Designing a nanobody against the UPF0235 protein DD435_01535

The target was the bacterial UPF0235 protein DD435_01535, with this sequence: MNLPATLFPTGIRLAVRLQPRASRNGIDGLIGEGKDCRLKLRLTAPPVDNAANQACREFLAKNFKIAKSQVEITGGEKSRDKVFFLQGQPELLLQRLEELLD

The starting nanobody, numbered sequentially like the target, was: QVKLEESGGGLVQAGGSLRLSCAASGSTFRPFSMGWFRQAPGKEREFVADIRTRSGKTYYADSVKGRFTIYRDNYKNTVYLQMNSLKPEDTAVYYCNALYLRILQKYWGQGTQVTVSS

Predicted structure:
């Protein structure tokens, strides 16, 4: 599947690839093929597990316009390939994802 | 239900040109991207070209760069593939593809045959 997200009644599950120690925070679009498709994030945070995970949560919350408490890491806590669950109305979250990737 | 309707395929001599069309209908959402894949007999389906429908950003397989151009009609959810300097190895069934991020779905057309004679 060439999509970085999976739909759930209460939100979306979002697969990401983190590039730490970037000069600026940003979204580099989609990378990977098939089931390995991910949203690529560049973050200034160092590649230390807890710092990187918190930086991802903050960045996703800001860009999807939801609270940090609505963003939970559900996989890849010690990997650059991470999975997050974003709580919210799935339609609005997907609309926001489309806007971010445009 | 989303439908993709391809047209424009046919038989052409090497060095010639064809223009493929693909019209998307059946959704209230605009597709995020539309593009083309192709499959020759006995080979796997391969990527040809893709366009982001809002930004207009384009992507091409190396084998078609400089010969093929993808573009879209902003008003009709239709994309075109202009194929110039056609070669016998371009012979394949060409499939239109659309990605709708708003519903997390990909759609494929039924395909249109392109045959390039030597």

All structures and binding changes described here were computed, not measured, and reflect how a structure prediction rated each variant's interface.

The first step changed the binder's leucine 101 to methionine, arginine 102 to tryptophan and lysine 106 to leucine, all in CDR3. It was predicted to weaken binding. Arg102 had lain against Gln95 and Glu98 of a target helix, forming a salt bridge with the latter, while the binder's Leu101 touched the same glutamate and Lys106 rested on target Asn2. No reliable pose emerged for the variant. Tryptophan cannot supply the charge for that bridge, which may have mattered.

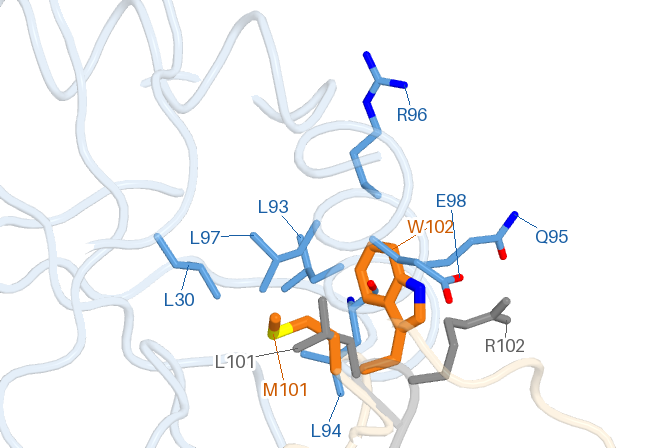
Leucine 101 to methionine and arginine 102 to tryptophan, overlaid on the earlier pose near target Leu94, Gln95 and Glu98, with old side chains gray, new ones orange and target residues blue. In every panel, a dashed line is a polar contact in that particular model; only those that persist from model to model count as bonds in the text.

Next, arginine 54 went to isoleucine and serine 55 to aspartate in CDR2, and leucine 104 to arginine in CDR3. The calculation disfavored the result and could not place it with confidence. Arg54 had paired with target Glu98, and Ser55 had made a backbone hydrogen bond with target Asp102. Leu104 had nestled among the target's Leu3, Ala5, Thr6, Leu7 and Leu94. The changes thus removed a positive charge from an acidic patch, added a negative one and brought a charge to a largely nonpolar surface, each a plausible cost.

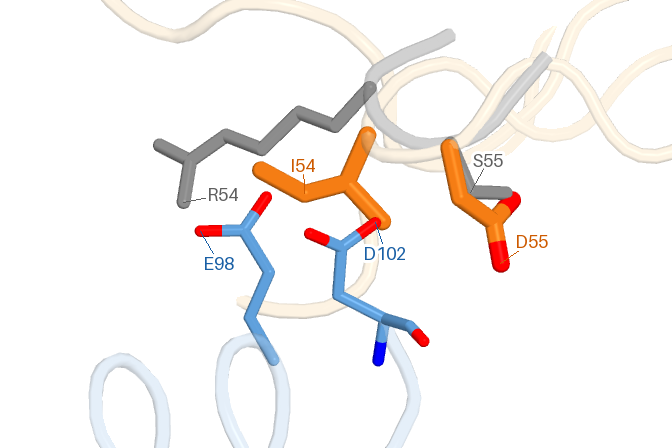
Arginine 54 to isoleucine and serine 55 to aspartate, overlaid on the earlier pose beside target Glu98 and Asp102.

Phenylalanine 32 to isoleucine in CDR1, with leucine 101 to serine and arginine 102 to isoleucine, was predicted to be harmful. Phe32 had covered the target's Leu101 and Asp102, but the new contacts were uncertain. Serine offers little surface for packing, and isoleucine at 102 could not keep the salt bridge to target Glu98.

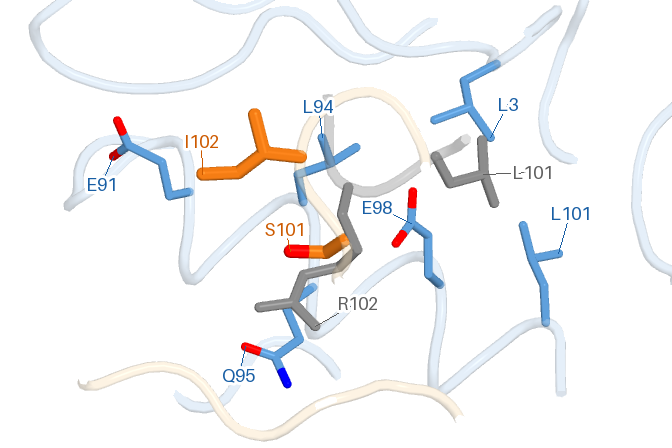
Arginine 102 to isoleucine and leucine 101 to serine, near target Leu94, Gln95 and Glu98.

The fourth step combined leucine 101 to serine, arginine 102 to lysine and leucine 104 to tryptophan. Binding was predicted to weaken, and no dependable arrangement was found. Lysine retained the positive charge, so charge at 102 was not sufficient in this setting. Tryptophan may have been too bulky for the space between target Leu3 and Leu94, or serine too small at 101.

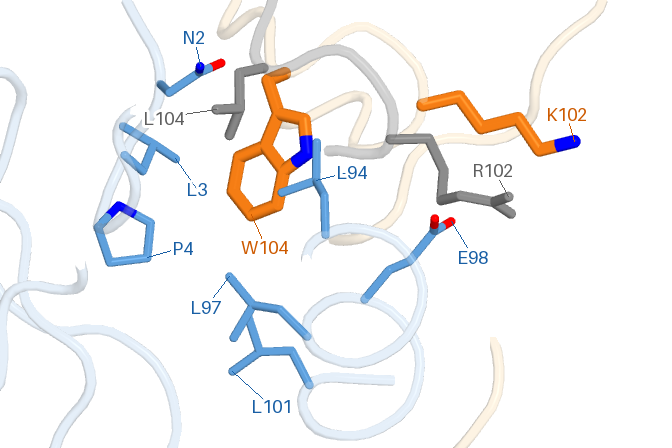
Leucine 104 to tryptophan and arginine 102 to lysine, near target Leu3, Leu94 and Glu98.

Changing arginine 30 to lysine in CDR1, phenylalanine 32 to serine and leucine 101 to asparagine was also disfavored by the calculation. Arg30 had only grazed target Glu98. The other changes replaced hydrophobic side chains on the target helix with polar ones, which seemed the likelier cause, although the pose was too uncertain to tell.

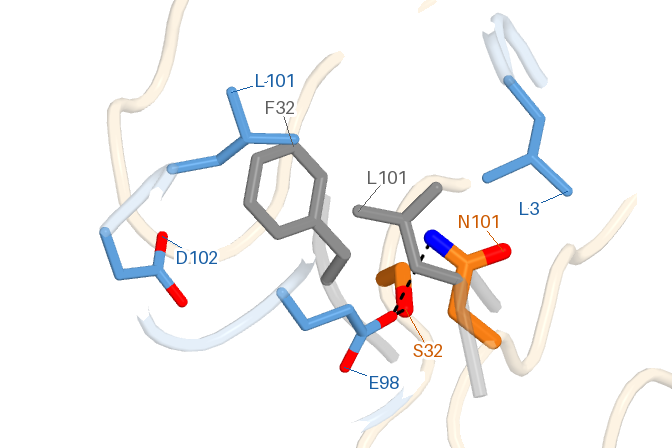
Leucine 101 to asparagine and phenylalanine 32 to serine, beside target Glu98, Leu101 and Asp102.

Serine 55 to arginine and leucine 101 to glycine were together predicted to impair binding. An arginine near target Asp102 might have been expected to form a salt bridge, but no credible complex showed one. Glycine removed the side chain that had leaned on target Glu98 and probably made CDR3 more flexible.

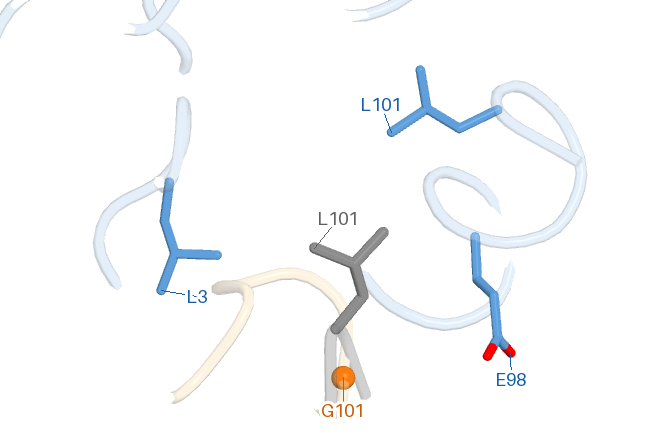
Leucine 101 to glycine, overlaid on the earlier pose near target Leu3, Glu98 and Leu101.

In the seventh step, phenylalanine 29 became tryptophan, phenylalanine 32 became tyrosine and leucine 101 became glutamate. These changes were predicted to be harmful, and the binding mode was unresolved. Phe29, in CDR1, had made no consistent contact with the target. Tyrosine added a hydroxyl to the ring lying on target Leu101, and the new glutamate put a negative charge where it could repel target Glu98.

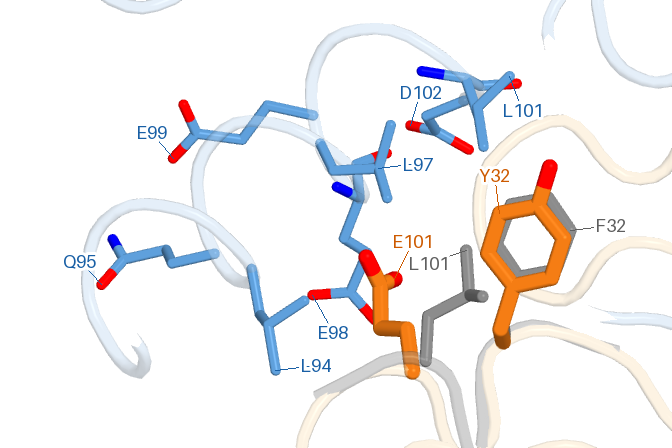
Phenylalanine 32 to tyrosine and leucine 101 to glutamate, overlaid on the earlier pose near target Glu98, Leu101 and Asp102.

Phenylalanine 32 to isoleucine was then paired with leucine 101 to isoleucine. The pair was predicted to strengthen binding. Where the binder's leucine had packed only against target Glu98, Ile101 also reached the target's Leu3, Leu97 and Leu101. Isoleucine is similarly hydrophobic but branches nearer the backbone, a shape that apparently suited this cluster of leucines. Ile32 kept the contact with target Leu101 and exchanged Asp102 for Glu98, while the binder's Lys106 gained a salt bridge to target Glu33. Both changes were carried forward in the best design so far.

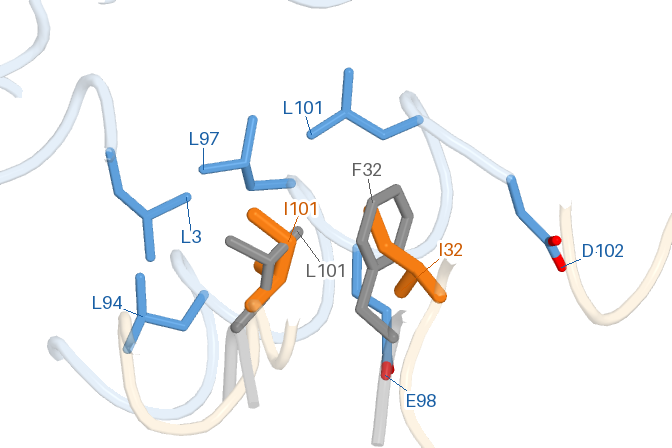
Leucine 101 to isoleucine and phenylalanine 32 to isoleucine, among target Leu3, Leu97, Glu98 and Leu101.

On that design, isoleucine 101 to leucine, arginine 102 to tyrosine and leucine 104 to phenylalanine were predicted to weaken binding greatly. The prediction no longer settled on a pose. The reversion probably gave up the broader packing of Ile101, tyrosine could not form a salt bridge with target Glu98, and a rigid ring at 104 may have fitted poorly against target Leu3, Ala5, Leu7 and Leu94.

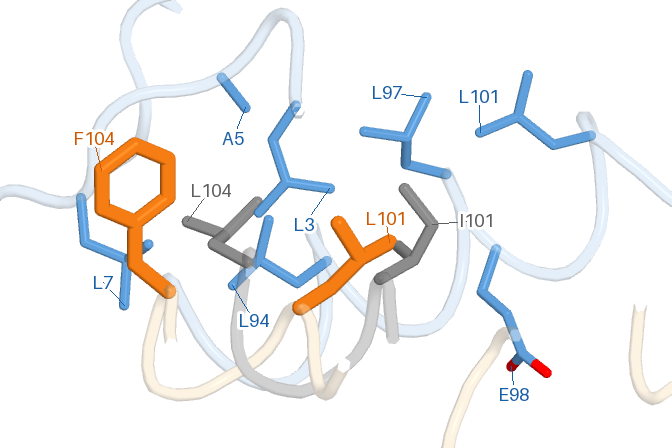
Isoleucine 101 to leucine and leucine 104 to phenylalanine, near target Leu3, Leu7, Leu94 and Leu97.

The tenth step changed arginine 54 to lysine and lysine 106 to asparagine, and the calculation strongly disfavored it. In the best design so far, Arg54 formed a salt bridge with target Asp102 and Lys106 with target Glu33. Asparagine has no charge, and lysine lacks the broad hydrogen-bonding tip of arginine, so both pairings may have suffered. The variant gave no trustworthy structure in which to check this.

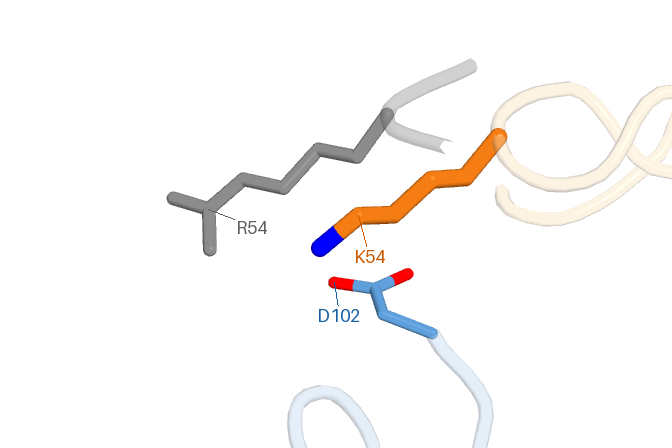
Arginine 54 to lysine, beside target Asp102.

Arginine 30 to tyrosine, isoleucine 32 to valine and serine 55 to asparagine were predicted to be very harmful, leaving the binder's placement in doubt. Arg30 and Ser55 had merely brushed target Glu98 and Asp102, respectively. The shorter valine may have loosened the packing on target Glu98 and Leu101, but the contacts did not readily explain so large an effect.

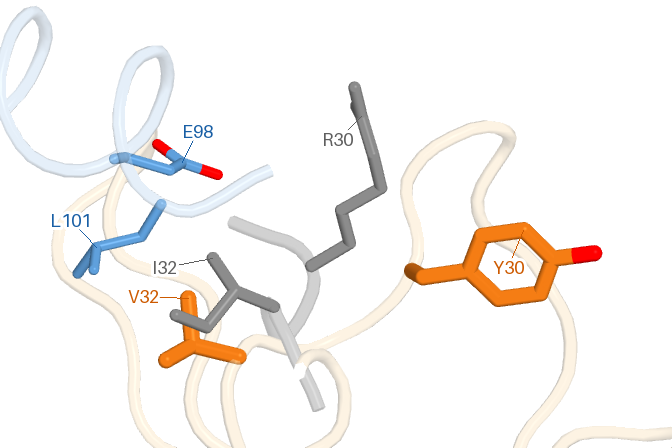
Isoleucine 32 to valine and arginine 30 to tyrosine, near target Glu98 and Leu101.

The next step returned isoleucine 32 to phenylalanine and changed glutamine 105 to alanine in CDR3. This was favored by the calculation. The ring again lay on target Leu101 and Asp102. Gln105 had skimmed target Met1 and Leu3, and alanine kept only a faint contact with Leu3. Elsewhere, Ser55 hydrogen-bonded to target Asp102 and Leu104 regained target Thr6, while the bridge from Lys106 to target Glu33 disappeared. Neither that bridge nor isoleucine at 32 was therefore needed for a predicted gain over the start. This became the best design so far.

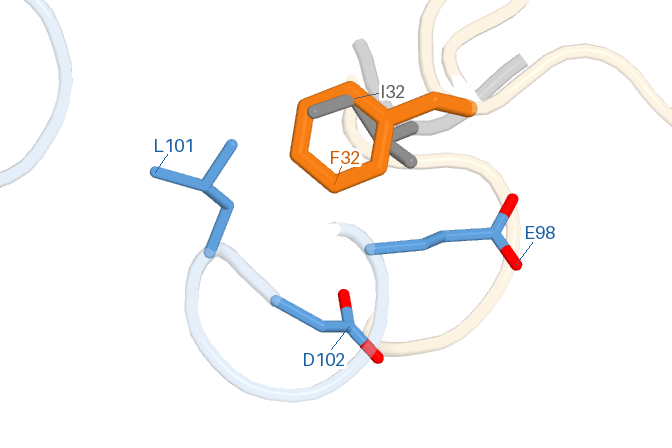
Isoleucine 32 to phenylalanine, beside target Glu98, Leu101 and Asp102.

Leucine 99 to alanine, tyrosine 100 to serine and lysine 106 to asparagine followed, all in CDR3. They were predicted to improve binding greatly. Leu99 had packed on target Leu3, whereas Ala99 met target Met1. Tyr100 had scarcely reached target Leu3, and serine made no lasting contact. Asn106 replaced the lysine's packing on target Asn2 with a hydrogen bond to the backbone of Met1. The binder's Phe32 and framework Phe37 also gained contact with that methionine, and Phe37 with Asn2.

The smaller side chains seemingly made room for the target's N-terminus to tuck against the nanobody. Asparagine 106 had also appeared in the disfavored tenth step, so its value may have depended on its neighbors, or lysine 54 may have caused that earlier loss. All three changes were kept.

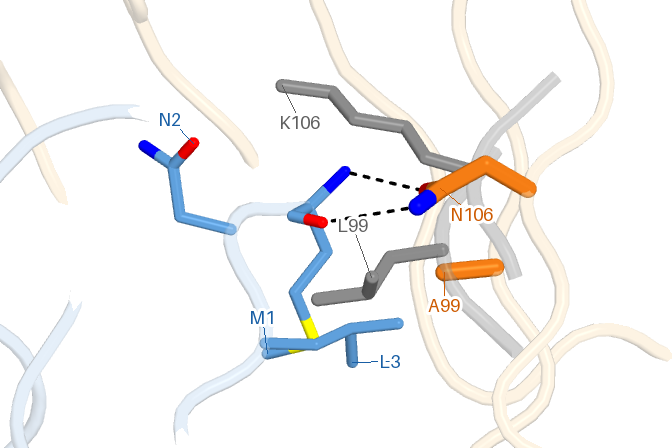
Lysine 106 to asparagine and leucine 99 to alanine, beside target Met1, Asn2 and Leu3.

Phenylalanine 32 to threonine, arginine 52 to threonine in CDR2 and asparagine 97 to glycine in CDR3 were predicted to impair binding severely. Phe32 had by now spanned target Met1, Glu98, Leu101 and Asp102. Arg52 had hydrogen-bonded to the backbone of target Leu101 and lain against Asp102, and Asn97 had bonded to the backbone of target Met1. The smaller replacements probably could not reach these partners, and no convincing pose remained.

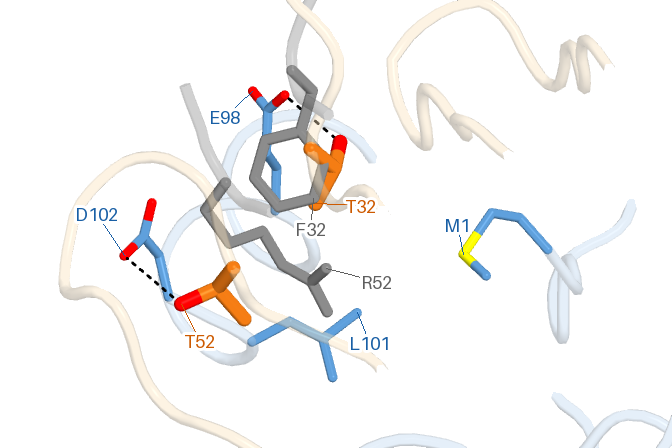
Phenylalanine 32 to threonine and arginine 52 to threonine, near target Met1, Glu98, Leu101 and Asp102.

Another step changed tyrosine 59 to asparagine in CDR2, isoleucine 101 to phenylalanine and asparagine 106 to phenylalanine. The calculation heavily disfavored it and left the docking uncertain. Tyr59 had been only lightly in touch with target Leu101 and Asp102. A ring at 101 may have crowded the space that isoleucine filled between target Met1, Leu97 and Glu98, and a phenylalanine side chain at 106 could not hydrogen-bond to Met1.

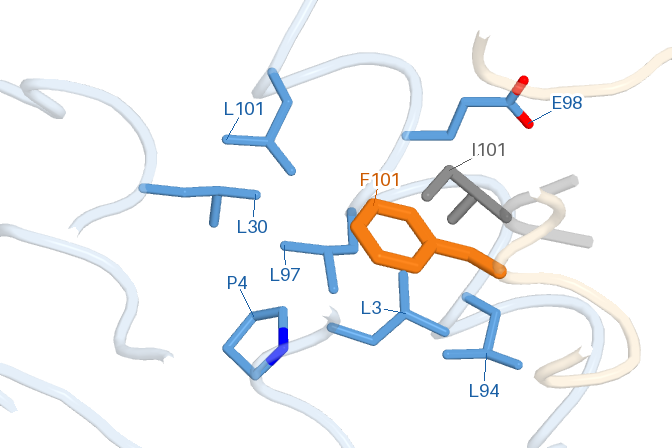
Isoleucine 101 to phenylalanine, near target Leu3, Leu94, Leu97 and Glu98.

Serine 55 to aspartate, tyrosine 59 to threonine and asparagine 106 to tyrosine were predicted to weaken binding sharply, again without a well-defined complex. Aspartate put a like charge where serine had hydrogen-bonded to target Asp102, and threonine shortened a marginal contact. Tyrosine at 106 may have been too large to hold the backbone of target Met1 as asparagine had.

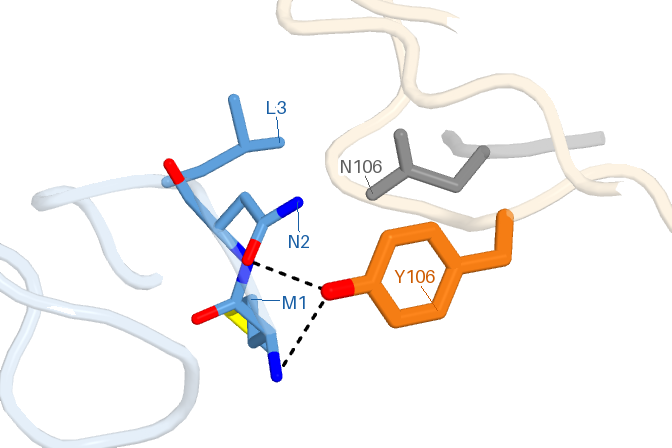
Asparagine 106 to tyrosine, beside target Met1, Asn2 and Leu3.

The best design overall came from the thirteenth step. It had a confidently modelled interface and was predicted to bind far better than the start, from which it differed by Ala99, Ser100, Ile101, Ala105 and Asn106.

Its sequence was: QVKLEESGGGLVQAGGSLRLSCAASGSTFRPFSMGWFRQAPGKEREFVADIRTRSGKTYYADSVKGRFTIYRDNYKNTVYLQMNSLKPEDTAVYYCNAASIRILANYWGQGTQVTVSS

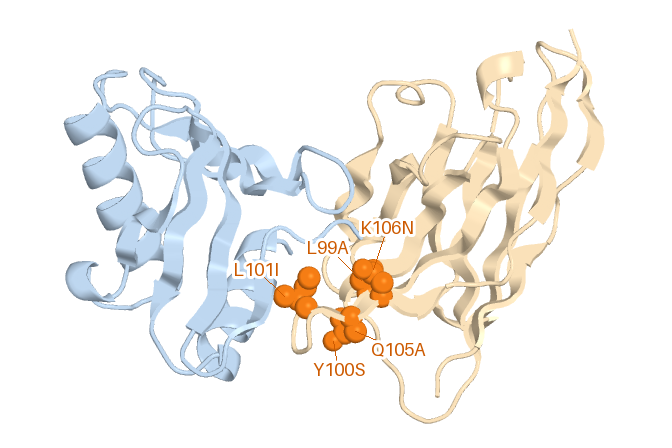
The final complex, with the target pale blue, the binder pale orange and side chains that differ from the start as orange spheres.

Every step changed several residues, so the preferences at single positions remained inferences. The predictions favored a binder that gripped both ends of the target chain. At the target's N-terminus, this meant a small residue at binder position 99, Phe32 and Phe37 packed on Met1, and Asn97 and Asn106 bonded to its backbone. The target's hydrophobic surface was best met by medium-sized aliphatic side chains, with Ile101 against Met1 and Leu97, and Leu104 between the strand carrying Ala5 to Leu7 and the helix residue Leu94. At the acidic C-terminal end, the predictions favored Arg102 paired with target Glu98, Arg52 bonded to the backbone of target Leu101, and a small, neutral Ser55 bonded to Asp102. They argued against negative charges at binder positions 55 and 101, aromatic rings at 101, 104 and 106, small or polar residues at 32 and 101, and replacing Arg102.